Substitutions in a minibinder against Lactococcus Csm2

The target is the CRISPR system Cms protein Csm2 from Lactococcus.

Target sequence: MTELKIGNEKVNSTNFGDFAEKAIRGINHKPFVNSKGGEQKITTSKIRGILELVNKVYNRVINTNDVELSENILADIAYIKVKIAYESGREPVVKDFIQRTAFTAAITDVMNQRTRESFLLFARYVESLIAYFKFYGGKD

Starting binder sequence: SDADLTPAQRKQKKDVARYIVSPKFDVLFKDFVKKFKAMDKEAKKKGISDEDNDELKIAEFEKILEARAAQ

Folding the sequences together gives this model.
């Protein structure tokens, strides 16, 4: 069974939604506090560039049946990882979201596994994060 | 898609794939962050949209990655 390593946890095809919900509920329960001491809620607009890149790679992956990810797809995934680091560096609320959802750890594990199924599992996890984010009142 | 590549193109792609999982790529992260900050400043000065600037960043990333993987 394909798994993604998220800290000390393992996400798989049966539990990825539960981990996504837990991450979002944790963020909502104890929101990010900015440098002025105020609570700040992330919006999907702040991570839209990252989400669009994930979706572009997903569309390329779903259109192939190869077990292993191509070198071009792996390079695209490497760019997403850089984009995450850059956006996290300039927006502390994005950094908090990325850390608490283990987004970088998950995509790094995809790069190490290099398989179609590991990326598809990652994409389902990301989709579930956004679904629960919106379900619990998250805004664009 | 790999079937249509020349031998040189296949080598370049394999070099890039090997490079991105190597410790050298981890070192390059700081360089990309600096480059992206500079590109954001230039885009603001010239009035370049966020969408256009993102495309420039992707192109710059690919250019640097291909050059570094070939060394």
């Amino acid at each position: 069974m394909t798994e993604l390593k998220i800290g000390n946890e393992k996400v798989n095809s049966t539990n990825f939604g539960d981990f996504a919900e837990k991450a979002i509920r944790g963020i909502n329960h104890k929101p990010f506090v900015n440098s002025k001491g105020g609570e700040q809620k992330i919006t999907t607009s702040k991570i839209r560039g990252i989400l669009e890149l994930v979706n572009k790679v997903y569309n390329r992956v779903i259109n192939t049946n190869d077990v292993e990810l191509s070198e071009n797809i792996l390079a695209d995934i490497a760019y997403i990882k850089v984009k995450i680091a850059y956006e996290s560096g300039r927006e502390p609320v994005v950094k908090d979201f990325i850390q608490r959802t283990a987004f970088t750890a998950a995509i790094t594990d995809v790069m190490n596994q290099r398989t179609r199924e590991s990326f598809l599992l990652f994409a389902r996890y990301v989709e579930s994060l956004i679904a629960y984010f919106k379900f619990y009142g998250g805004k664009d | 898609s790999d079937a249509d590549l020349t031998p040189a193109q296949r080598k370049q792609k394999k070099d890039v794939a090997r490079y991105i999982v190597s410790p050298k790529f981890d070192v390059l992260f700081k360089d990309f962050v600096k480059k992206f900050k500079a590109m954001d400043k230039e885009a603001k000065k010239k009035g370049i949209s966020d969408e256009d600037n993102d495309e420039l960043k992707i192109a710059e990333f690919e250019k640097i990655l291909e050059a570094r993987a070939a060394q």

All structures here are computed models, and every effect on binding is a prediction rather than a measurement.

Design 1 makes Lys13Ile and Asp40Thr in the starting binder and is predicted to bind worse. Binder Lys13, in helix 1, hydrogen bonds to target Asn72, and binder Asp40, in helix 2, to target Tyr86. The variant cannot be placed reliably on the target. Disturbing these polar contacts may be the cause, but neither substitution can be singled out.

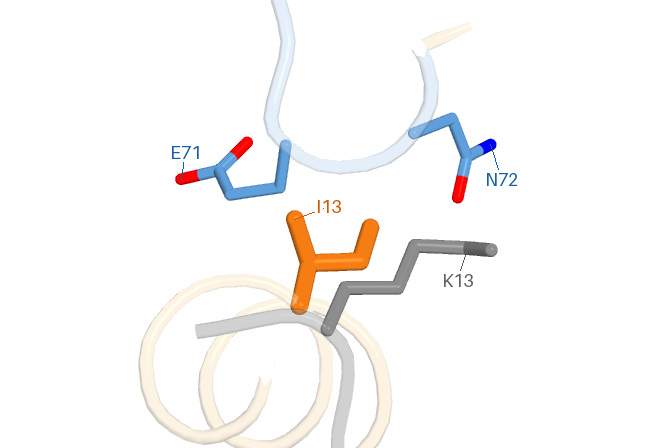
Lys13Ile laid onto the earlier pose, with the old side chain gray, the new one orange, and target Glu71 and Asn72 blue. Each close-up shows one of several predicted models, with close polar atoms joined by dashes; the text follows the consensus of the predictions, so the two can differ.

Design 2 combines Ile20Gln with Leu65Gly and is expected to be a much weaker binder than the start. Binder Ile20, in helix 1, rests against target Leu74 and Ala78, while binder Leu65, in helix 3, has no consistent target contact. The variant's binding mode is uncertain. An amide may suit the nonpolar patch poorly, and glycine may loosen helix 3.

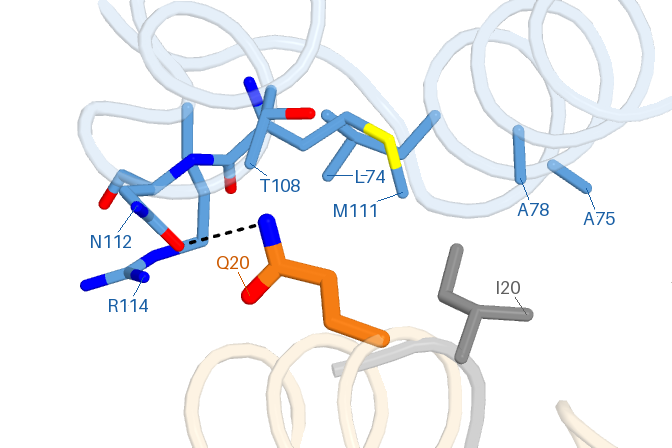
Ile20Gln, shown with target residues including Leu74, Ala78 and Met111.

Design 3 carries Phe29Gln, which is computed to be strongly favorable. In helix 2 of the binder, Phe29 lies against target Lys81, Val82 and Ala85; glutamine keeps the Val82 and Ala85 contacts and gives up Lys81. A slimmer, more polar side chain may fit here more easily than a ring, although the contacts alone do not explain so large a gain. This design becomes the current lead.

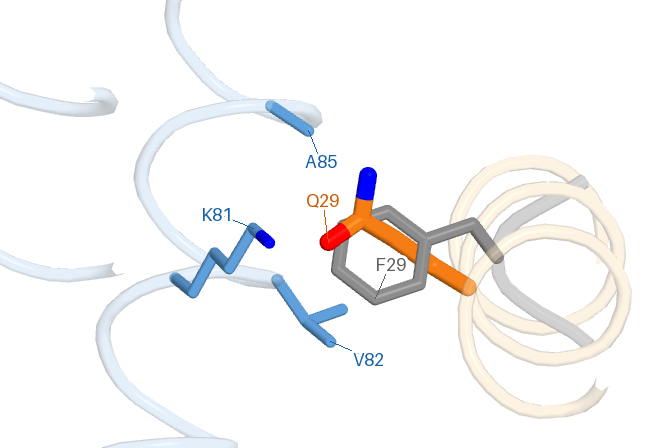
Phe29Gln with target Lys81, Val82 and Ala85.

Design 4 adds Glu55Asp to the current lead and is inferior by the score. Binder Glu55, in helix 3, only grazes target Lys56, and aspartate makes no lasting contact. Since the charge is unchanged, the cost may come from shorter reach or from aspartate's lower helix propensity.

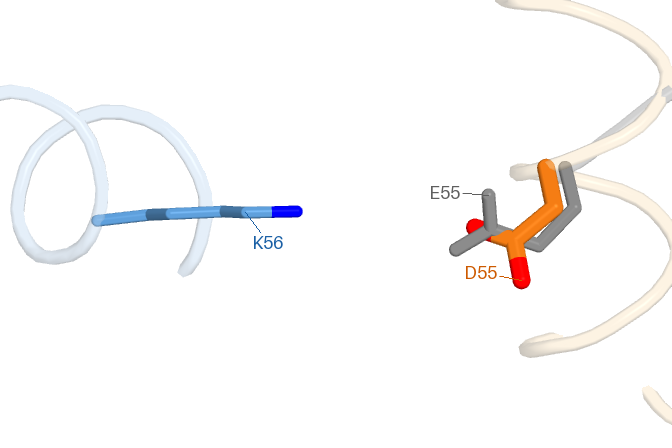
Glu55Asp with target Lys56.

Design 5, with Phe36Asn, is predicted to bind much worse. Binder Phe36, in helix 2, nestles among target Tyr79, Val82 and Tyr86. Modeling gives no dependable complex with asparagine, which is probably too short and polar to cover this largely aromatic surface.

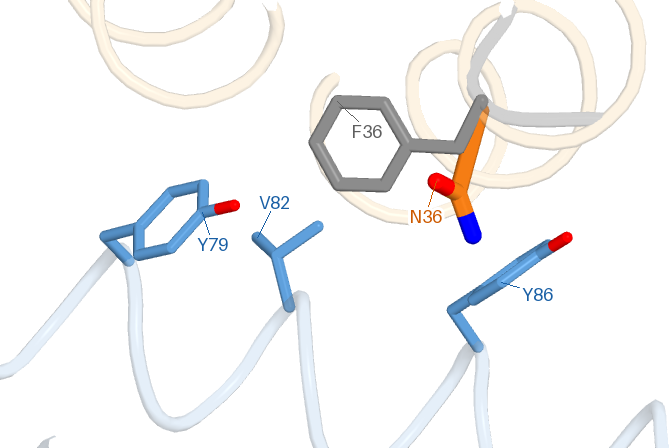
Phe36Asn laid onto the earlier pose, with target Tyr79, Val82 and Tyr86.

In design 6, Phe25Arg is computed to be highly unfavorable. The binder's Phe25 ring, in helix 2, covers target Ala78 and Val82, whereas the arginine variant has no well-defined position on the target. A likely reason is that these nonpolar residues offer nothing to compensate for burying a charge.

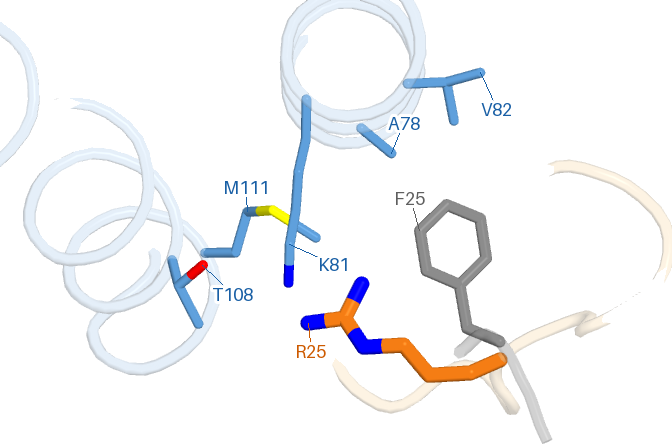
Phe25Arg overlaid on the earlier pose, with target residues including Ala78, Lys81 and Val82.

Design 7 introduces Val16Ser and is expected to be a far weaker binder. Binder Val16, in helix 1, only brushes target Ala75, and the variant's placement is unresolved. That marginal contact does not account for the loss; valine may instead help support the binder's own helical packing.

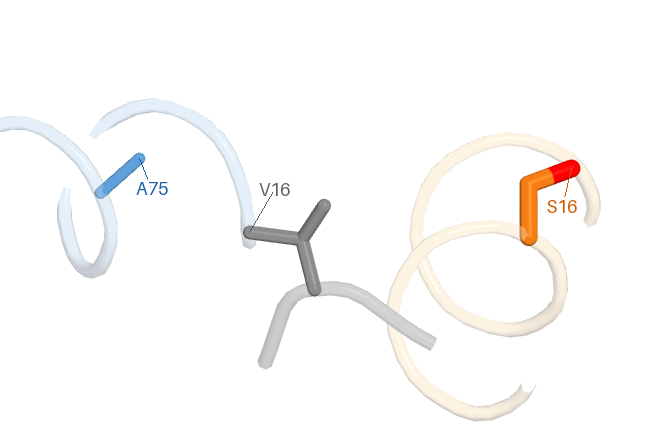
Val16Ser superimposed on the earlier pose, with target Ala75.

Design 8 carries Lys57Gly and is markedly inferior by the score. Binder Lys57, in helix 3, sits near the like charge of target Lys83, while glycine just skims target Tyr86. Elsewhere, binder Val21 gains contact with target Asn112, binder Asp40 forms a salt bridge with target Arg90, and binder Ala17 leaves target Glu71. These mostly benign changes do not explain the result, which may reflect glycine destabilizing the helix.

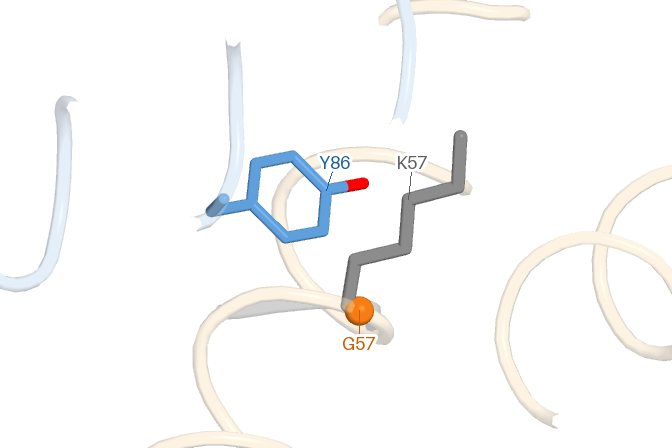
Lys57Gly with target Tyr86, the old binder laid onto the new pose.

Design 9 pairs Val21Ile with Asp40Phe and is predicted to bind far worse. In the current lead, Val21 of helix 1 contacts target Met111, and Asp40 hydrogen bonds to target Tyr86. No trustworthy arrangement emerges for the variant. Both substitutions add bulk, and phenylalanine cannot keep the hydrogen bond, so either could be responsible.

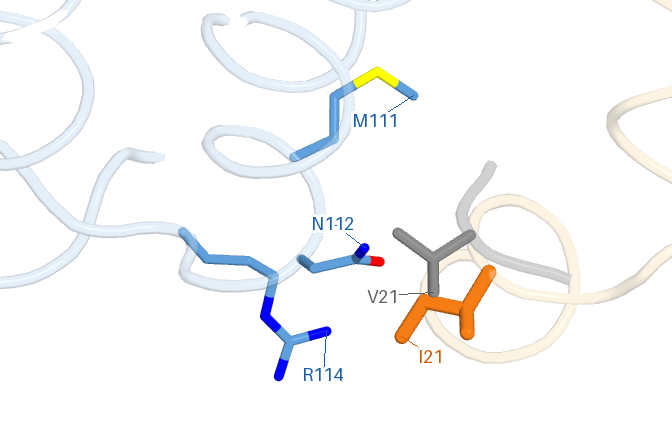
Val21Ile laid onto the earlier pose, with target Met111, Asn112 and Arg114.

Lys13Asn, in design 10, is computed to be strongly unfavorable. Binder Lys13 runs alongside target Glu71 and hydrogen bonds to target Asn72. With asparagine, the model does not settle on a binding mode, suggesting that polarity alone cannot replace lysine's length and positive charge.

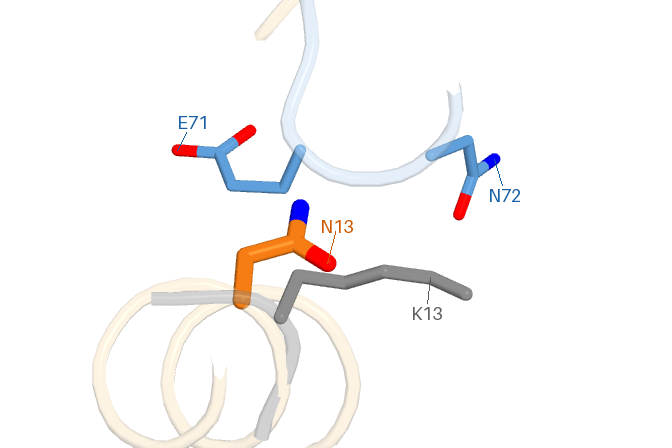
Lys13Asn overlaid on the earlier pose, with target Glu71 and Asn72.

Design 11 makes Lys13Ile alone in the current lead and is expected to be a much weaker binder. Isoleucine preserves the packing against target Glu71 but loses the hydrogen bond to target Asn72. Together with the asparagine result, this suggests that the site favors a long side chain with a positive, hydrogen-bonding tip.

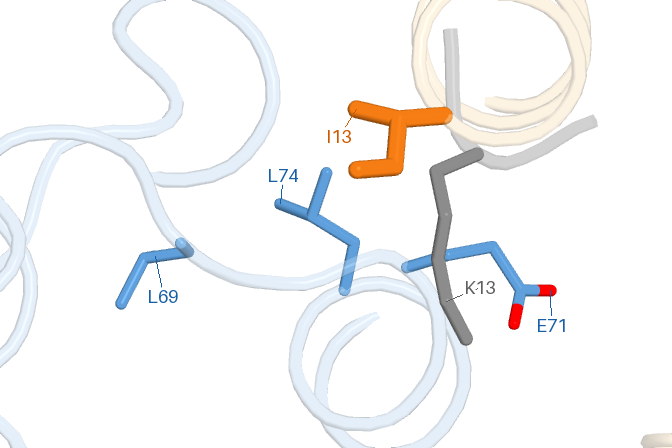
Lys13Ile with target Leu69, Glu71 and Leu74, the old binder laid onto the new pose.

Design 12 combines Gln29Tyr and Lys37Val and is far inferior by the score. In binder helix 2, Gln29 meets target Val82 and Ala85, and Lys37 leans on target Tyr86. The variant's contacts cannot be assigned reliably. A penalty for restoring a ring at position 29 would agree with design 3, but the short, branched valine may also contribute.

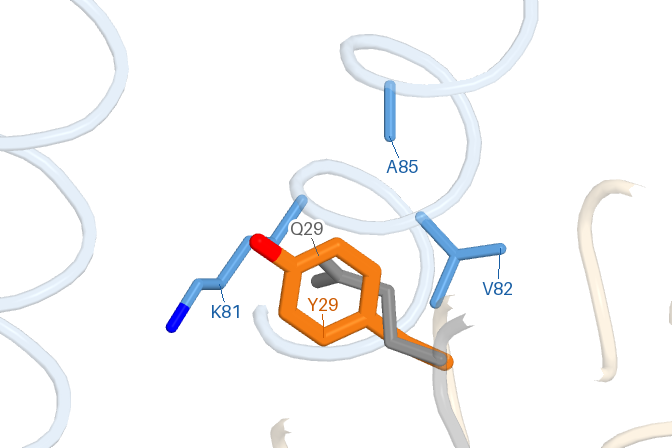
Gln29Tyr with target Lys81, Val82 and Ala85.

With Glu55Ile and Ile58Phe, both in helix 3, design 13 is predicted to bind much worse. Binder position 55 loses its faint contact with target Lys56, while Phe58 lies against target Tyr79 as Ile58 does. So little change in contacts leaves the result unexplained, though crowding by the ring and loss of the negative charge are both possible causes.

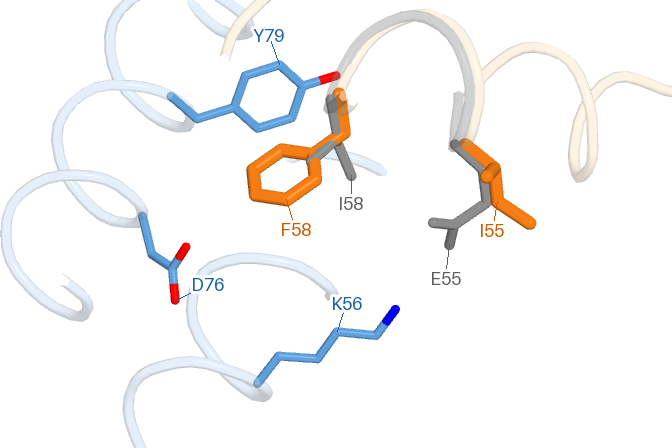
Ile58Phe and Glu55Ile with target Lys56, Asp76 and Tyr79.

In design 14, Asp40Tyr and Phe61Trp together are computed to be very unfavorable. Binder Asp40 hydrogen bonds to target Tyr86, and binder Phe61, in helix 3, fits against target Ala78 and Tyr79. The new complex is too uncertain to interpret. Either enlarged side chain might hold the binder away from the target helix.

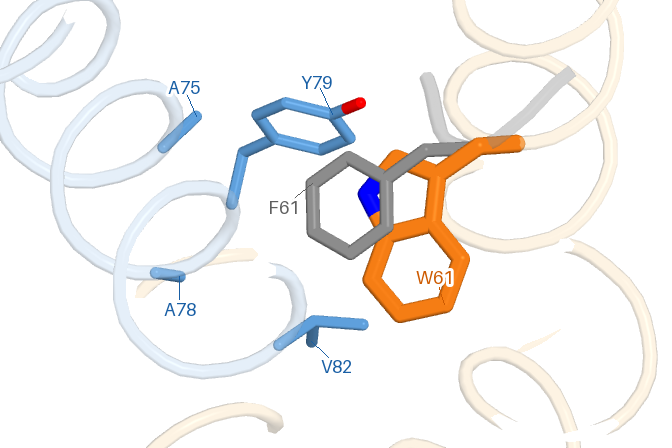
Phe61Trp laid onto the earlier pose, with target Ala75, Ala78, Tyr79 and Val82.

Design 15 carries Ile20Val and is expected to be a far weaker binder. Binder Ile20 spans target Leu74, Ala78 and Met111, and the valine variant finds no convincing placement. Valine is only a methylene smaller, so this patch appears to require reach as well as hydrophobicity.

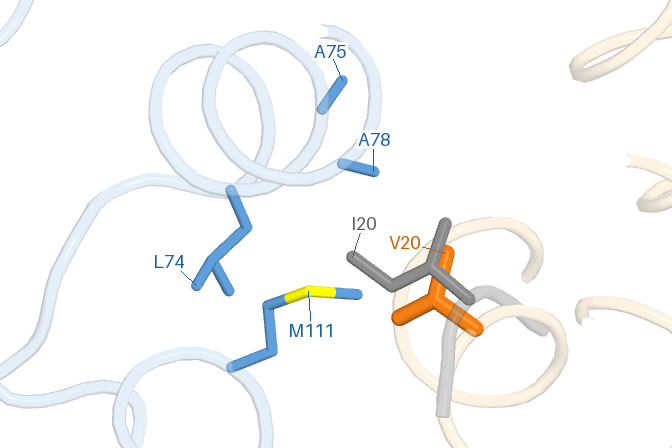
Ile20Val superimposed on the earlier pose, with target Leu74, Ala75, Ala78 and Met111.

Design 16, bearing Val21Glu, is greatly inferior by the score. Binder Val21 makes a nonpolar contact with target Met111, but how the glutamate variant would sit is unclear. The cost of stripping water from a carboxylate beside methionine is a plausible explanation.

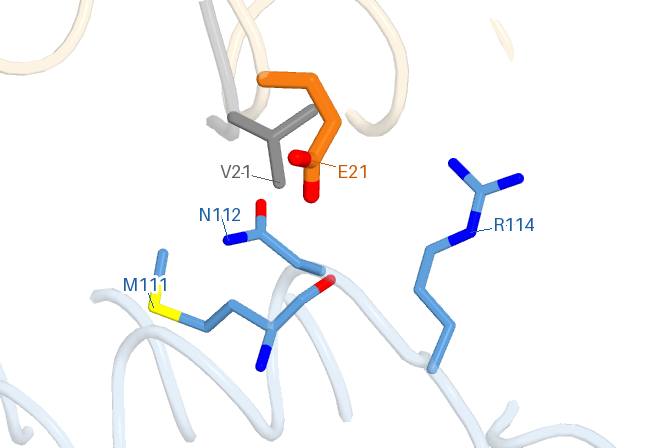
Val21Glu overlaid on the earlier pose, with target Met111, Asn112 and Arg114.

Design 17 combines Phe36Met with Glu62Lys and is predicted to bind much better. At binder position 36, methionine retains target Tyr79 and Tyr86 and exchanges target Val82 for Lys83. In helix 3, binder Glu62 lies near the like charge of target Asp76. Lysine instead forms a salt bridge with it, touches target Ala75 and hydrogen bonds to target Asn72, although it also approaches the positive target Arg60.

Elsewhere, binder Val16, Val21 and Lys57 gain contacts with target Glu71, Asn112 and Tyr79, respectively. Binder Lys13 loses its hydrogen bond to target Asn72, and binder Ala17 parts from target Glu71. Turning repulsion into attraction plausibly helps, and methionine may supply packing that asparagine cannot, but neither substitution is tested alone. Both carry forward as this design becomes the current lead.

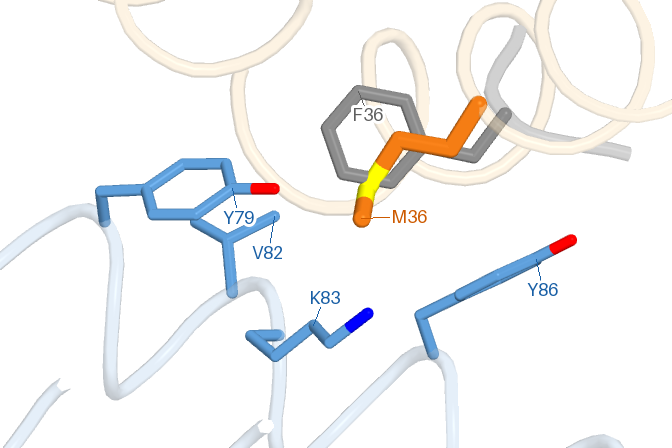
Phe36Met with target Tyr79, Val82, Lys83 and Tyr86.

Design 18 adds Asp40Glu and is predicted to bind about as well as the current lead. Binder Asp40 rests on target Tyr86 and hydrogen bonds to it, whereas glutamate makes only glancing contact. The bond therefore seems dispensable in this background, at least when the charge is kept. The substitution is not carried forward.

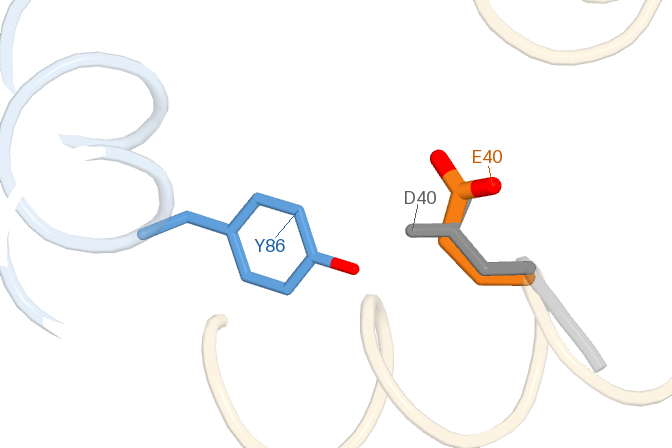
Asp40Glu with target Tyr86.

Design 17 is the best of the series. It differs from the start by Phe29Gln, Phe36Met and Glu62Lys, has a confidently modeled interface, and is expected to be a much stronger binder.

Final binder sequence: SDADLTPAQRKQKKDVARYIVSPKFDVLQKDFVKKMKAMDKEAKKKGISDEDNDELKIAEFKKILEARAAQ

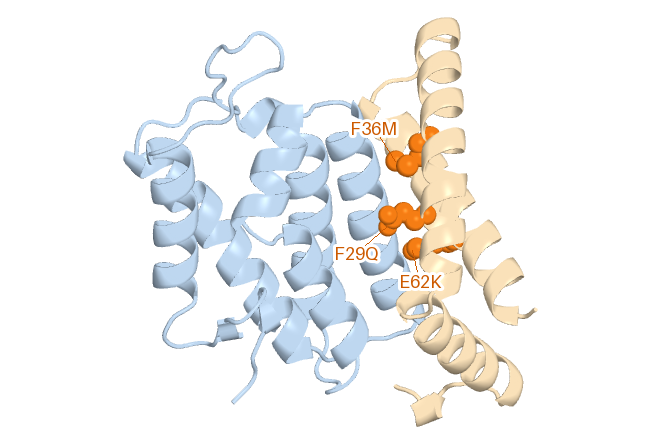
The final complex, with the target pale blue, the binder pale orange, and side chains that differ from the start as orange spheres.

The predictions favor a binder that covers target Ala78, Tyr79, Val82, Tyr86 and Met111 with closely fitted nonpolar side chains. Binder Ile20, Val21, Phe25, Ile58 and Phe61 supply much of this surface, supported by Phe32, Val33 and a sizable hydrophobic residue such as methionine at position 36. At binder position 29, beside target Val82 and Ala85, glutamine is preferred to phenylalanine. Around this core, the favored design matches charges, placing binder Lys13 by target Glu71, binder Lys62 by target Asp76, and binder Asp54 by target Lys83. Binder position 40, near target Tyr86, accepts either acidic residue.

The predictions argue against a charge at binder position 21 or 25, a small polar residue at 16 or 36, shortening Ile20 or Glu55, replacing Lys13 with a shorter neutral residue, and glycine at 57. Larger aromatic residues at binder positions 40, 58 and 61 also call for caution, although they appear only in paired substitutions.